Client: The target is a bacterial DNA ligase, possibly just one domain of it: MNINDLGKELRRMYDDGKVRKEQVAMIHLFAIKYADEIIMQDEKQNRVFEQILRYAELNNSYKTELSKGLKLASYVEIKKDI

The starting antibody Fv is: VH: EVQLVESGGGLVKPGGSLKLSCTASGFTFSDESFSWVRQTPEKRLEWVAFIFAENDNKYYPDTVKGRFTISRDNAENTLYLQMSSLKSEDTAIYYCARGKIFKHKYWGLGTTLTVSS VL: DIQMTQSPSSLSASLGGRVTITCKASQDINGLLAWYQHKPGKGPRLLIHYAYLLEPGIPSRFSGSGSGRDYSFSISNLEPEDVATYYCLQVGQRMSFGAGTKLELK

The predicted pose of the binder on its target:
């Protein structure tokens, strides 16, 4: 996925979580699920986060939540069905 | 028991092509991400390909982009590296590795490619 | 690309001793660094990921630390099976290995 695709996927997951009031949890889950694809972008990680959020039409302050989610990927395994 | 077995290495002339295989067992192959990593004669380790589990997206460093293709056959539990336009600097031991890129726990023993006139 | 400077290139140490290997990244990698052991005729063996998280089954005499750009790896109470080459791997942006450190026993 290029950064635009990652941004669209973040928007989809964020909106899906919104009906359950789980928007931030879904940002964390996105970063855990797509950790490898985020890391594989040919750009500095903070810049990748900023561009993902721009394409997702989300506030740049969520950069911190993407960073937390990426760190969580070292501690957790994601379920197959998410 | 998790096993990864590389094969298909050999001697190839510059400009040639070769396809490496990595046969896997002991886990659900379609659920995993994989890398190809090579060790040069100078003992440097270099990443050369990655395939993402969720969608089969593929990533390459600039040194091999356009010449190497990672792929897999889930029915055969086999990962591939198709290499073309081979150069002498592609001479290496090639390993397949399973898992997320930040914790590749399982590796094969490697298969050797020599590119020489 | 992120350059990794691994030091030293080789080490010689005594049984039961302690060694330390360092890796410096060309930019902040936010702890996204792994340590691998490699022996001839075998695949690399993951020892540590996320700078300090010891893999299951790896002896506690292996340890890692660091943050930002500066990372360290140590082996205490050296044993004969520790003779190997050790590599850091950064995964802050794509994948780059350090040049390796060959460990030998005196």
């Amino acid at each position: 996925m290029n950064i635009n695709d990652l941004g669209k996927e973040l928007r989809r997951m964020y909106d899906d979580g919104k009906v359950r009031k789980e928007q931030v949890a879904m940002i964390h889950l996105f970063a855990i699920k797509y950790a490898d694809e985020i890391i594989m972008q040919d750009e500095k990680q903070n810049r990748v986060f900023e561009q993902i959020l721009r394409y997702a039409e989300l506030n740049n302050s969520y950069k911190t939540e993407l960073s937390k989610g990426l760190k969580l990927a070292s501690y957790v395994e994601i379920k197959k069905d998410i | 028991e998790v096993q990864l077995v590389e094969s298909g290495g050999g001697l190839v002339k510059p400009g040639g092509s070769l396809k490496l295989s990595c046969t896997a067992s002991g886990f659900t192959f379609s659920d995993e991400s994989f890398s190809w990593v090579r060790q040069t004669p100078e003992k440097r380790l270099e990443w050369v390909a990655f395939i993402f589990a969720e969608n089969d997206n593929k990533y390459y460093p600039d040194t091999v982009k356009g010449r190497f293709t990672i792929s897999r056959d889930n029915a055969e539990n086999t990962l591939y590296l198709q290499m073309s336009s081979l150069k002498s600097e592609d001479t290496a031991i090639y390993y397949c590795a399973r898992g997320k890129i930040f914790k590749h726990k399982y590796w094969g023993l490697g298969t050797t490619l020599t590119v020489s006139s | 690309d992120i350059q990794m400077t691994q030091s030293p290139s080789s080490l010689s140490a005594s049984l039961g001793g302690r060694v330390t290997i360092t890796c410096k990244a060309s930019q902040d990698i936010n702890g996204l660094l792994a340590w691998y052991q490699h022996k001839p005729g075998k695949g690399p063996r993951l020892l540590i990921h996320y700078a300090y998280l010891l893999e299951p089954g790896i002896p506690s005499r292996f340890s890692g630390s660091g943050s930002g750009r500066d990372y360290s790896f140590s082996i205490s109470n050296l044993e004969p099976e520790d003779v190997a080459t050790y590599y850091c791997l950064q995964v802050g942006q794509r994948m780059s290995f350090g040049a390796g450190t060959k460990l030998e026993l005196k």

Consultant: All structures and outcomes here are computed, so each verdict reflects a predicted interface rather than an assay.

Client: Numbering sequentially along each chain, VH E32 has no steady contact with the target. Should VH E32Y be avoided?

Consultant: Yes, predicted binding drops sharply. The tyrosine finds no lasting partner either, so the contacts don't explain the loss.

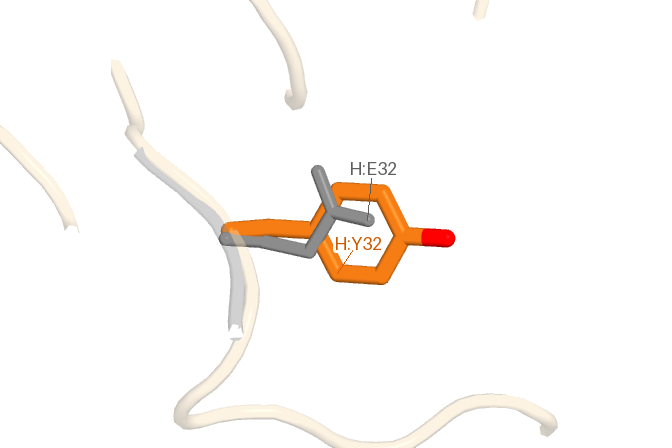
VH E32Y, with no target residue near enough to draw; close-ups show old side chains in gray, new ones in orange and target residues in blue. The close-ups each come from a single predicted structure, whose polar contacts are dashed; the discussion ignores those that don't recur across predictions.

Client: VL G92 hydrogen-bonds to target Q45 through its backbone. VL G92Y: keep or toss, binding-wise?

Consultant: Either; modelled binding is about the same, so the parent stays. The backbone bond survives and the ring rests against Q45. There seems to be room for bulk here, but little reward.

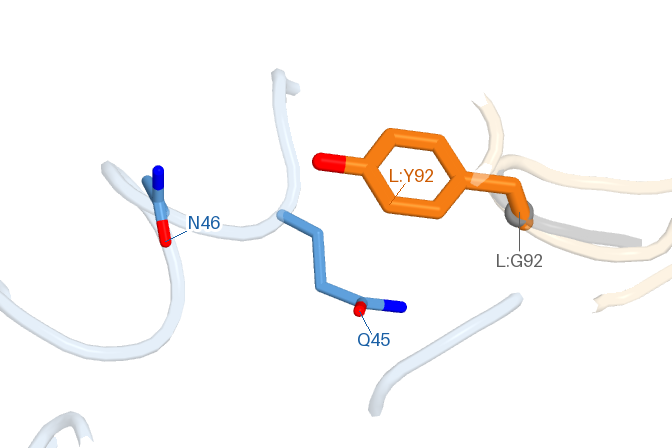
VL G92Y beside target Q45 and N46.

Client: VL R94 hydrogen-bonds to the backbones of target I39 and M40, and lies against M40 and D42. Is the VL R94I mutant a stronger binder?

Consultant: No, it is predicted to be weaker. Isoleucine keeps the backbone link to I39 and still touches M40 and D42, but the hydrogen bond to M40 goes, and VL M95 loses contact with M40 too. A side chain that branches so close to the backbone may disturb how this loop sits.

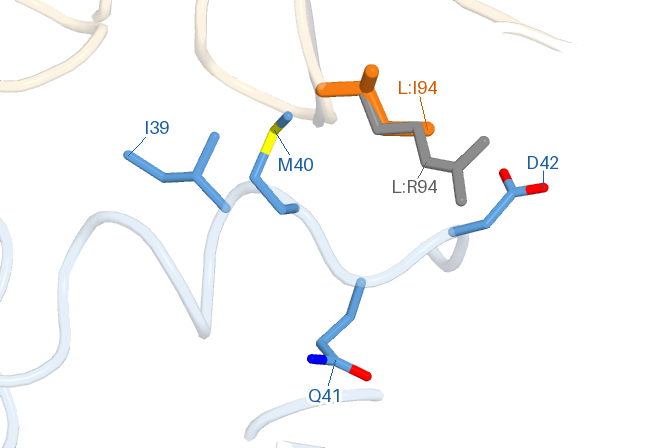
VL R94I with target I39, M40, Q41 and D42.

Client: VH S33 only grazes target D36, VH F102 rests on A73, and VL Y50 covers K71, S74 and Y75. Should VH S33A with VH F102Y and VL Y50F be avoided?

Consultant: Yes, computed binding falls. VH A33 still only brushes D36, VH Y102 adds a hydrogen bond to the A73 backbone, and VL F50 lets go of Y75. Elsewhere, VH D31 loses its salt bridge to target K80, and contacts with Y34 and E37 thin out. Those losses may outweigh the new bond, though no single mutation can be blamed.

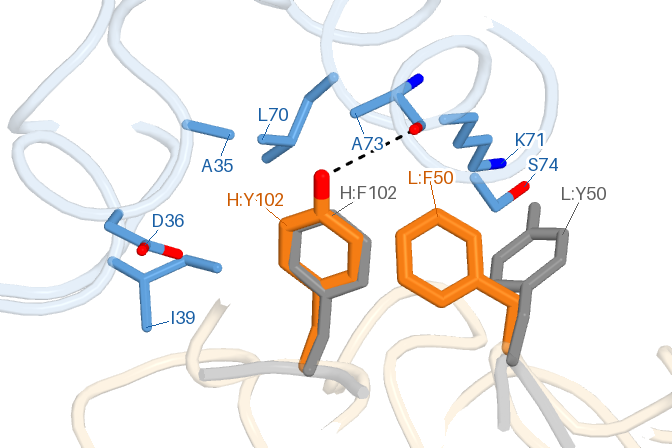
VH F102Y and VL Y50F near target D36, I39, K71, A73 and S74.

Client: VH F52 lies against target Y34, D36 and E37. VH I101 touches D36, I39 and M40, with a backbone bond to D36, and VH F102 sits on A73. VH F52N, VH I101H and VH F102Y together: keep or toss?

Consultant: Toss; predicted binding is far worse. VH N52 hydrogen-bonds to E37, while VH N55 stops doing so. The CDR-H3 residues trade places: VH H101 keeps its D36 bond but moves to A73, and VH Y102 takes over D36, I39 and M40. The rearranged loop may fit poorly with these rings, but the three effects can't be separated.

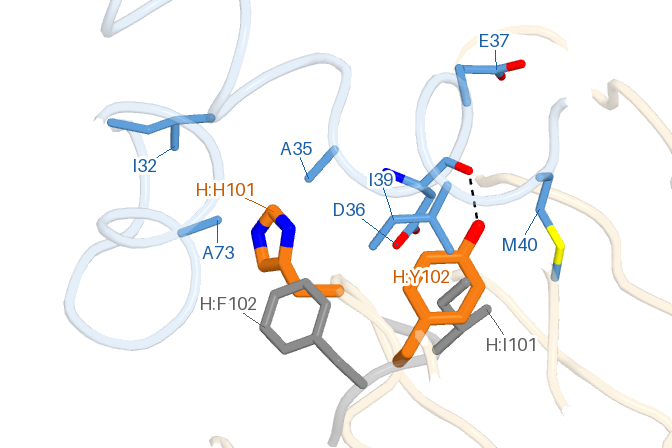
VH I101H and VH F102Y near target D36, I39, M40 and A73.

Client: VL L32 only just reaches target Q45 and L70. Is the VL L32F mutant a stronger binder?

Consultant: Yes, it is predicted to be much stronger, and it becomes the parent. The phenylalanine presses against Q45, L70 and K71. Its larger, flat ring probably fills a space that leucine leaves open, meeting L70 and the nonpolar stretches of the other two side chains.

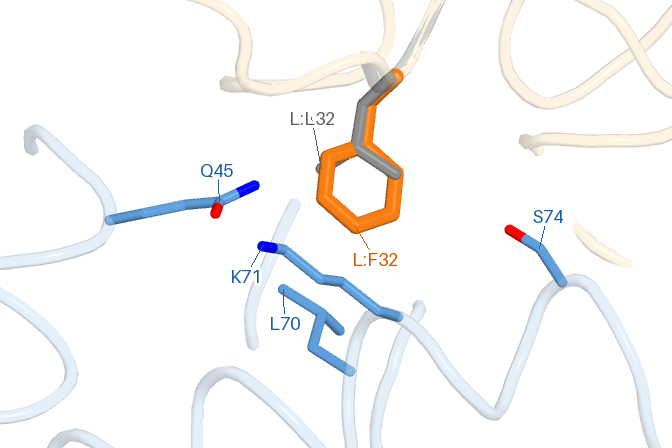
VL L32F with target Q45, L70, K71 and S74.

Client: VH G99 has no steady contact, VH I101 touches target D36, I39 and M40, and VH F102 rests on A73. Should VH G99M with VH I101N and VH F102L be avoided?

Consultant: No, the set boosts predicted binding, so all three join VL F32 in the parent. VH M99 settles against D36 and M40. VH N101 keeps the backbone bond to D36, touches A73, and hydrogen-bonds to the backbones of A73 and V76. VH L102 meets A35 and I39 and adds its own backbone bond to D36.

The loop seems better matched, with greasy side chains on nonpolar surface and an amide facing exposed backbone. VH Y59 also gains bonds to target N2 and Q41, while the salt bridge from VH K103 to target E77 is among the losses. The credit belongs to the set.

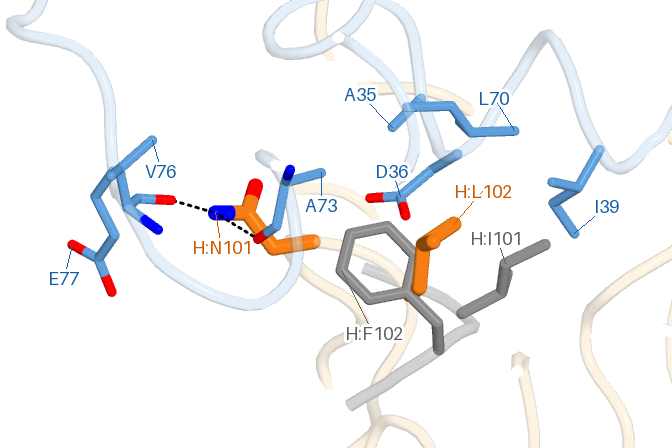
VH I101N and VH F102L near target A35, D36, I39, A73 and V76, with the old binder laid onto the new pose.

Client: VH F52 touches target Y34, D36 and E37. VH Y59 hydrogen-bonds to N2, E37 and Q41 and leans on E37 and M40, while VL L53 touches S74 and Y75. VH F52M, VH Y59R and VL L53T: keep or toss?

Consultant: Toss; modelled binding worsens greatly. VH M52 trades Y34 for M40, and VL T53 hydrogen-bonds to Y75 but leaves S74. VH R59 touches M40 and bonds to its backbone, abandoning the tyrosine's polar partners, and VH W47 loses M40. The broken network around position 59 is a plausible cause, though it isn't tested alone.

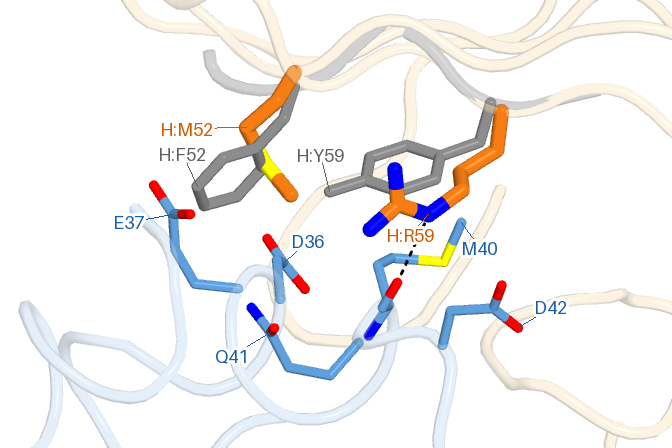
VH Y59R and VH F52M near target D36, E37, M40 and Q41, with the old binder laid onto the new pose.

Client: VH Y59 bonds to target N2, E37 and Q41, VH N101 bonds to D36, A73 and V76, and VL H49 touches S74. Is the mutant with VH Y59R, VH N101I and VL H49L a stronger binder?

Consultant: No, it is expected to be far weaker. VL L49 still touches S74, but VH R59 again holds only M40. VH I101 keeps the D36 backbone bond and touches A73, yet has no amide to bond with A73 and V76. Losing polar anchors at both VH positions probably hurts, in unknown shares.

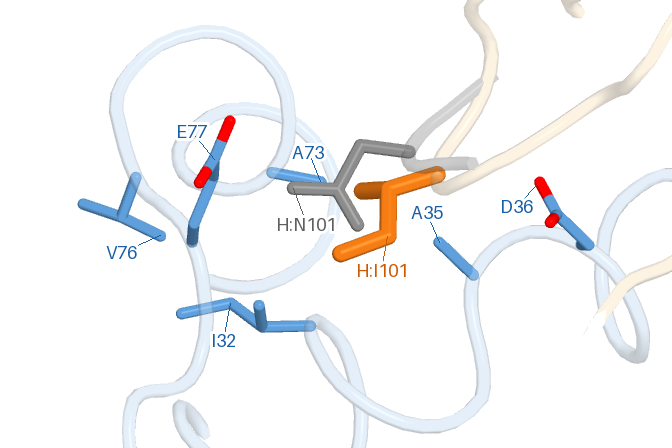
VH N101I with target D36, A73, V76 and E77.

Client: VH K100 only skims target D36 and E77. Should VH K100V be avoided?

Consultant: Not necessarily; it is predicted to be neutral, and the parent stays. Valine just brushes D36. Despite the nearby acids, the lysine forms no steady salt bridge, so there is probably little to lose.

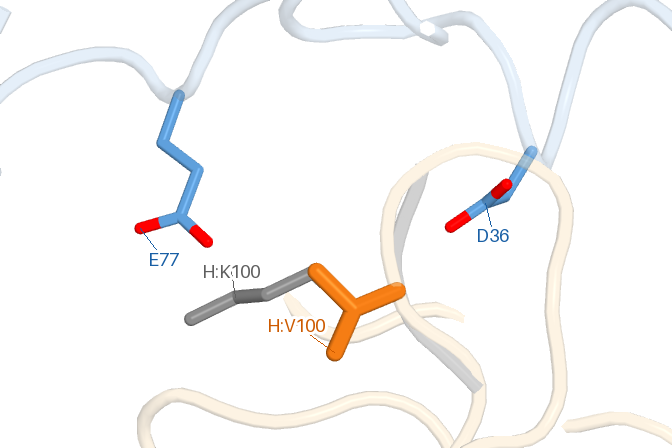
VH K100V near target D36 and E77.

Client: VL Y50 covers target K71, S74 and Y75. VL Y50T: keep or toss?

Consultant: Either; computed binding hardly moves, so the parent keeps its tyrosine. Threonine gives up K71 and Y75 but touches and hydrogen-bonds to S74, while the backbone of VL N30 picks up K71. These bonds may make up for the missing ring.

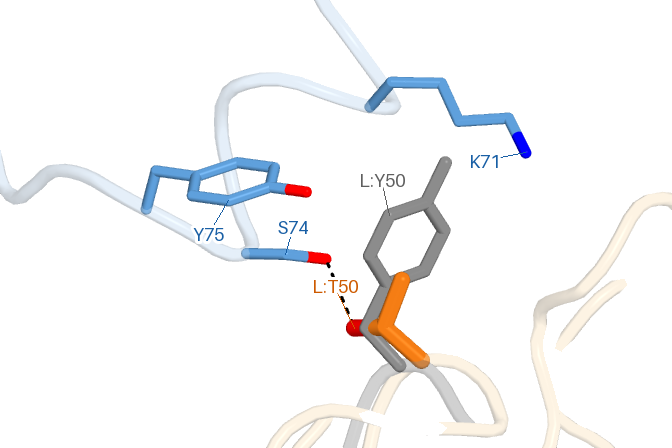
VL Y50T with target K71, S74 and Y75.

Client: VH Y59 bonds to target N2, E37 and Q41, VL Y50 lies over K71, S74 and Y75, and VL Y52 bonds to Y75. Is the mutant with VH Y59I, VL Y50I and VL Y52A a stronger binder?

Consultant: No, it is much weaker by prediction. VH I59 touches only M40, VL I50 keeps S74 and Y75, and VL A52 has no steady contact. Since VL position 50 can manage without its ring, the lost hydrogen bonds at VH 59 and VL 52 are the likelier causes.

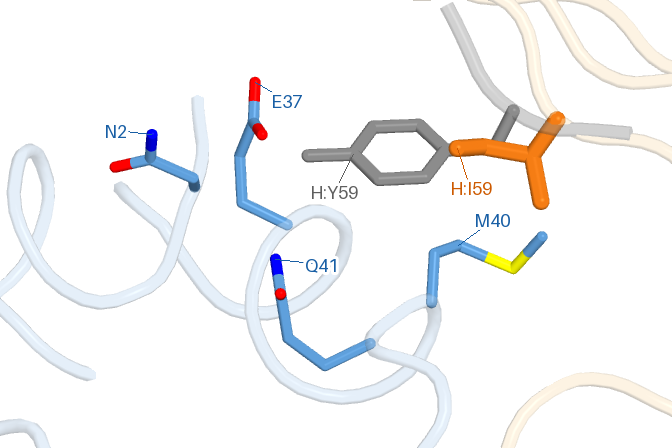
VH Y59I near target N2, E37, M40 and Q41.

Client: VL F32 presses on target Q45, L70 and K71. Should VL F32V be avoided?

Consultant: Yes, predicted binding drops steeply. Valine makes no steady contact, and a new bond from VL Q93 to the backbone of target E43 doesn't compensate. Like the original leucine, valine seems too short to fill this space.

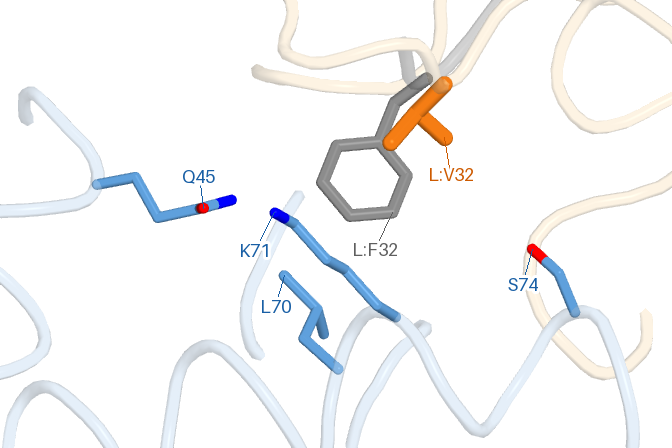
VL F32V with target Q45, L70, K71 and S74.

Client: VH F52 lies against target Y34, D36 and E37. VH F52S: keep or toss?

Consultant: Either; modelled binding is about the same, and the parent stands. Serine touches only E37. VH N55 loses its bond to E37 and VH Y59 its bond to N2, but VH N57 and VH Y59 gain bonds to the backbone of target M1. The loop apparently adapts, so losing this ring is unlikely to explain the earlier combinations by itself.

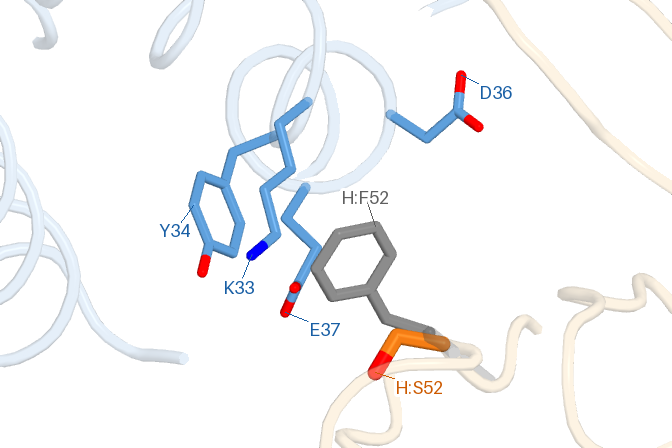
VH F52S near target K33, Y34, D36 and E37.

Client: In this parent, VL R94 touches target M40 and D42 and pairs backbone to backbone with I39. Is the VL R94L mutant a stronger binder?

Consultant: No, it is predicted to bind about as well, so arginine stays. Leucine keeps all those contacts, suggesting that the charge is dispensable. It may fare better than isoleucine because it branches farther out, or because this parent already lacks the hydrogen bond to M40.

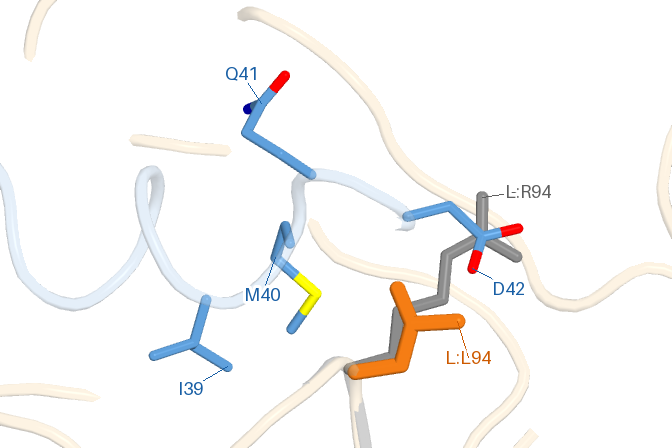
VL R94L with target I39, M40, Q41 and D42.

Client: Which design is best overall?

Consultant: The one carrying VL L32F, VH G99M, VH I101N and VH F102L. Its modelled interface is confident, and its predicted binding is far better than the starting design's: VH: EVQLVESGGGLVKPGGSLKLSCTASGFTFSDESFSWVRQTPEKRLEWVAFIFAENDNKYYPDTVKGRFTISRDNAENTLYLQMSSLKSEDTAIYYCARMKNLKHKYWGLGTTLTVSS VL: DIQMTQSPSSLSASLGGRVTITCKASQDINGFLAWYQHKPGKGPRLLIHYAYLLEPGIPSRFSGSGSGRDYSFSISNLEPEDVATYYCLQVGQRMSFGAGTKLELK

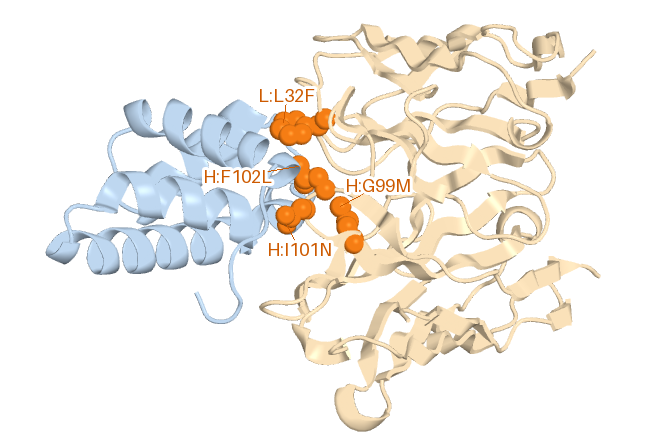
The whole final complex, with the target pale blue, the binder pale orange and side chains that differ from the start as orange spheres.

Client: What does this target want from a binder?

Consultant: Most clearly, the predictions favor a large aromatic side chain at VL 32, against target Q45, L70 and K71. In CDR-H3 they favor a combination: methionine at VH 99 on target M40, leucine at VH 102 on A35 and I39, and asparagine at VH 101 bonding to the A73 and V76 backbones, with the loop's own backbone holding D36. Tyrosine at VH 59, bonding to target N2, E37 and Q41, looks worth keeping, though it is only ever replaced alongside other mutations.

There appears to be latitude at VH 52, VH 100, VL 50 and VL 92, and VL 94 accepts leucine. The predictions argue against smaller aliphatic side chains at VL 32, tyrosine at VH 32, isoleucine at VL 94 in the starting design, and combinations that strip the hydrogen bonds from VH 59.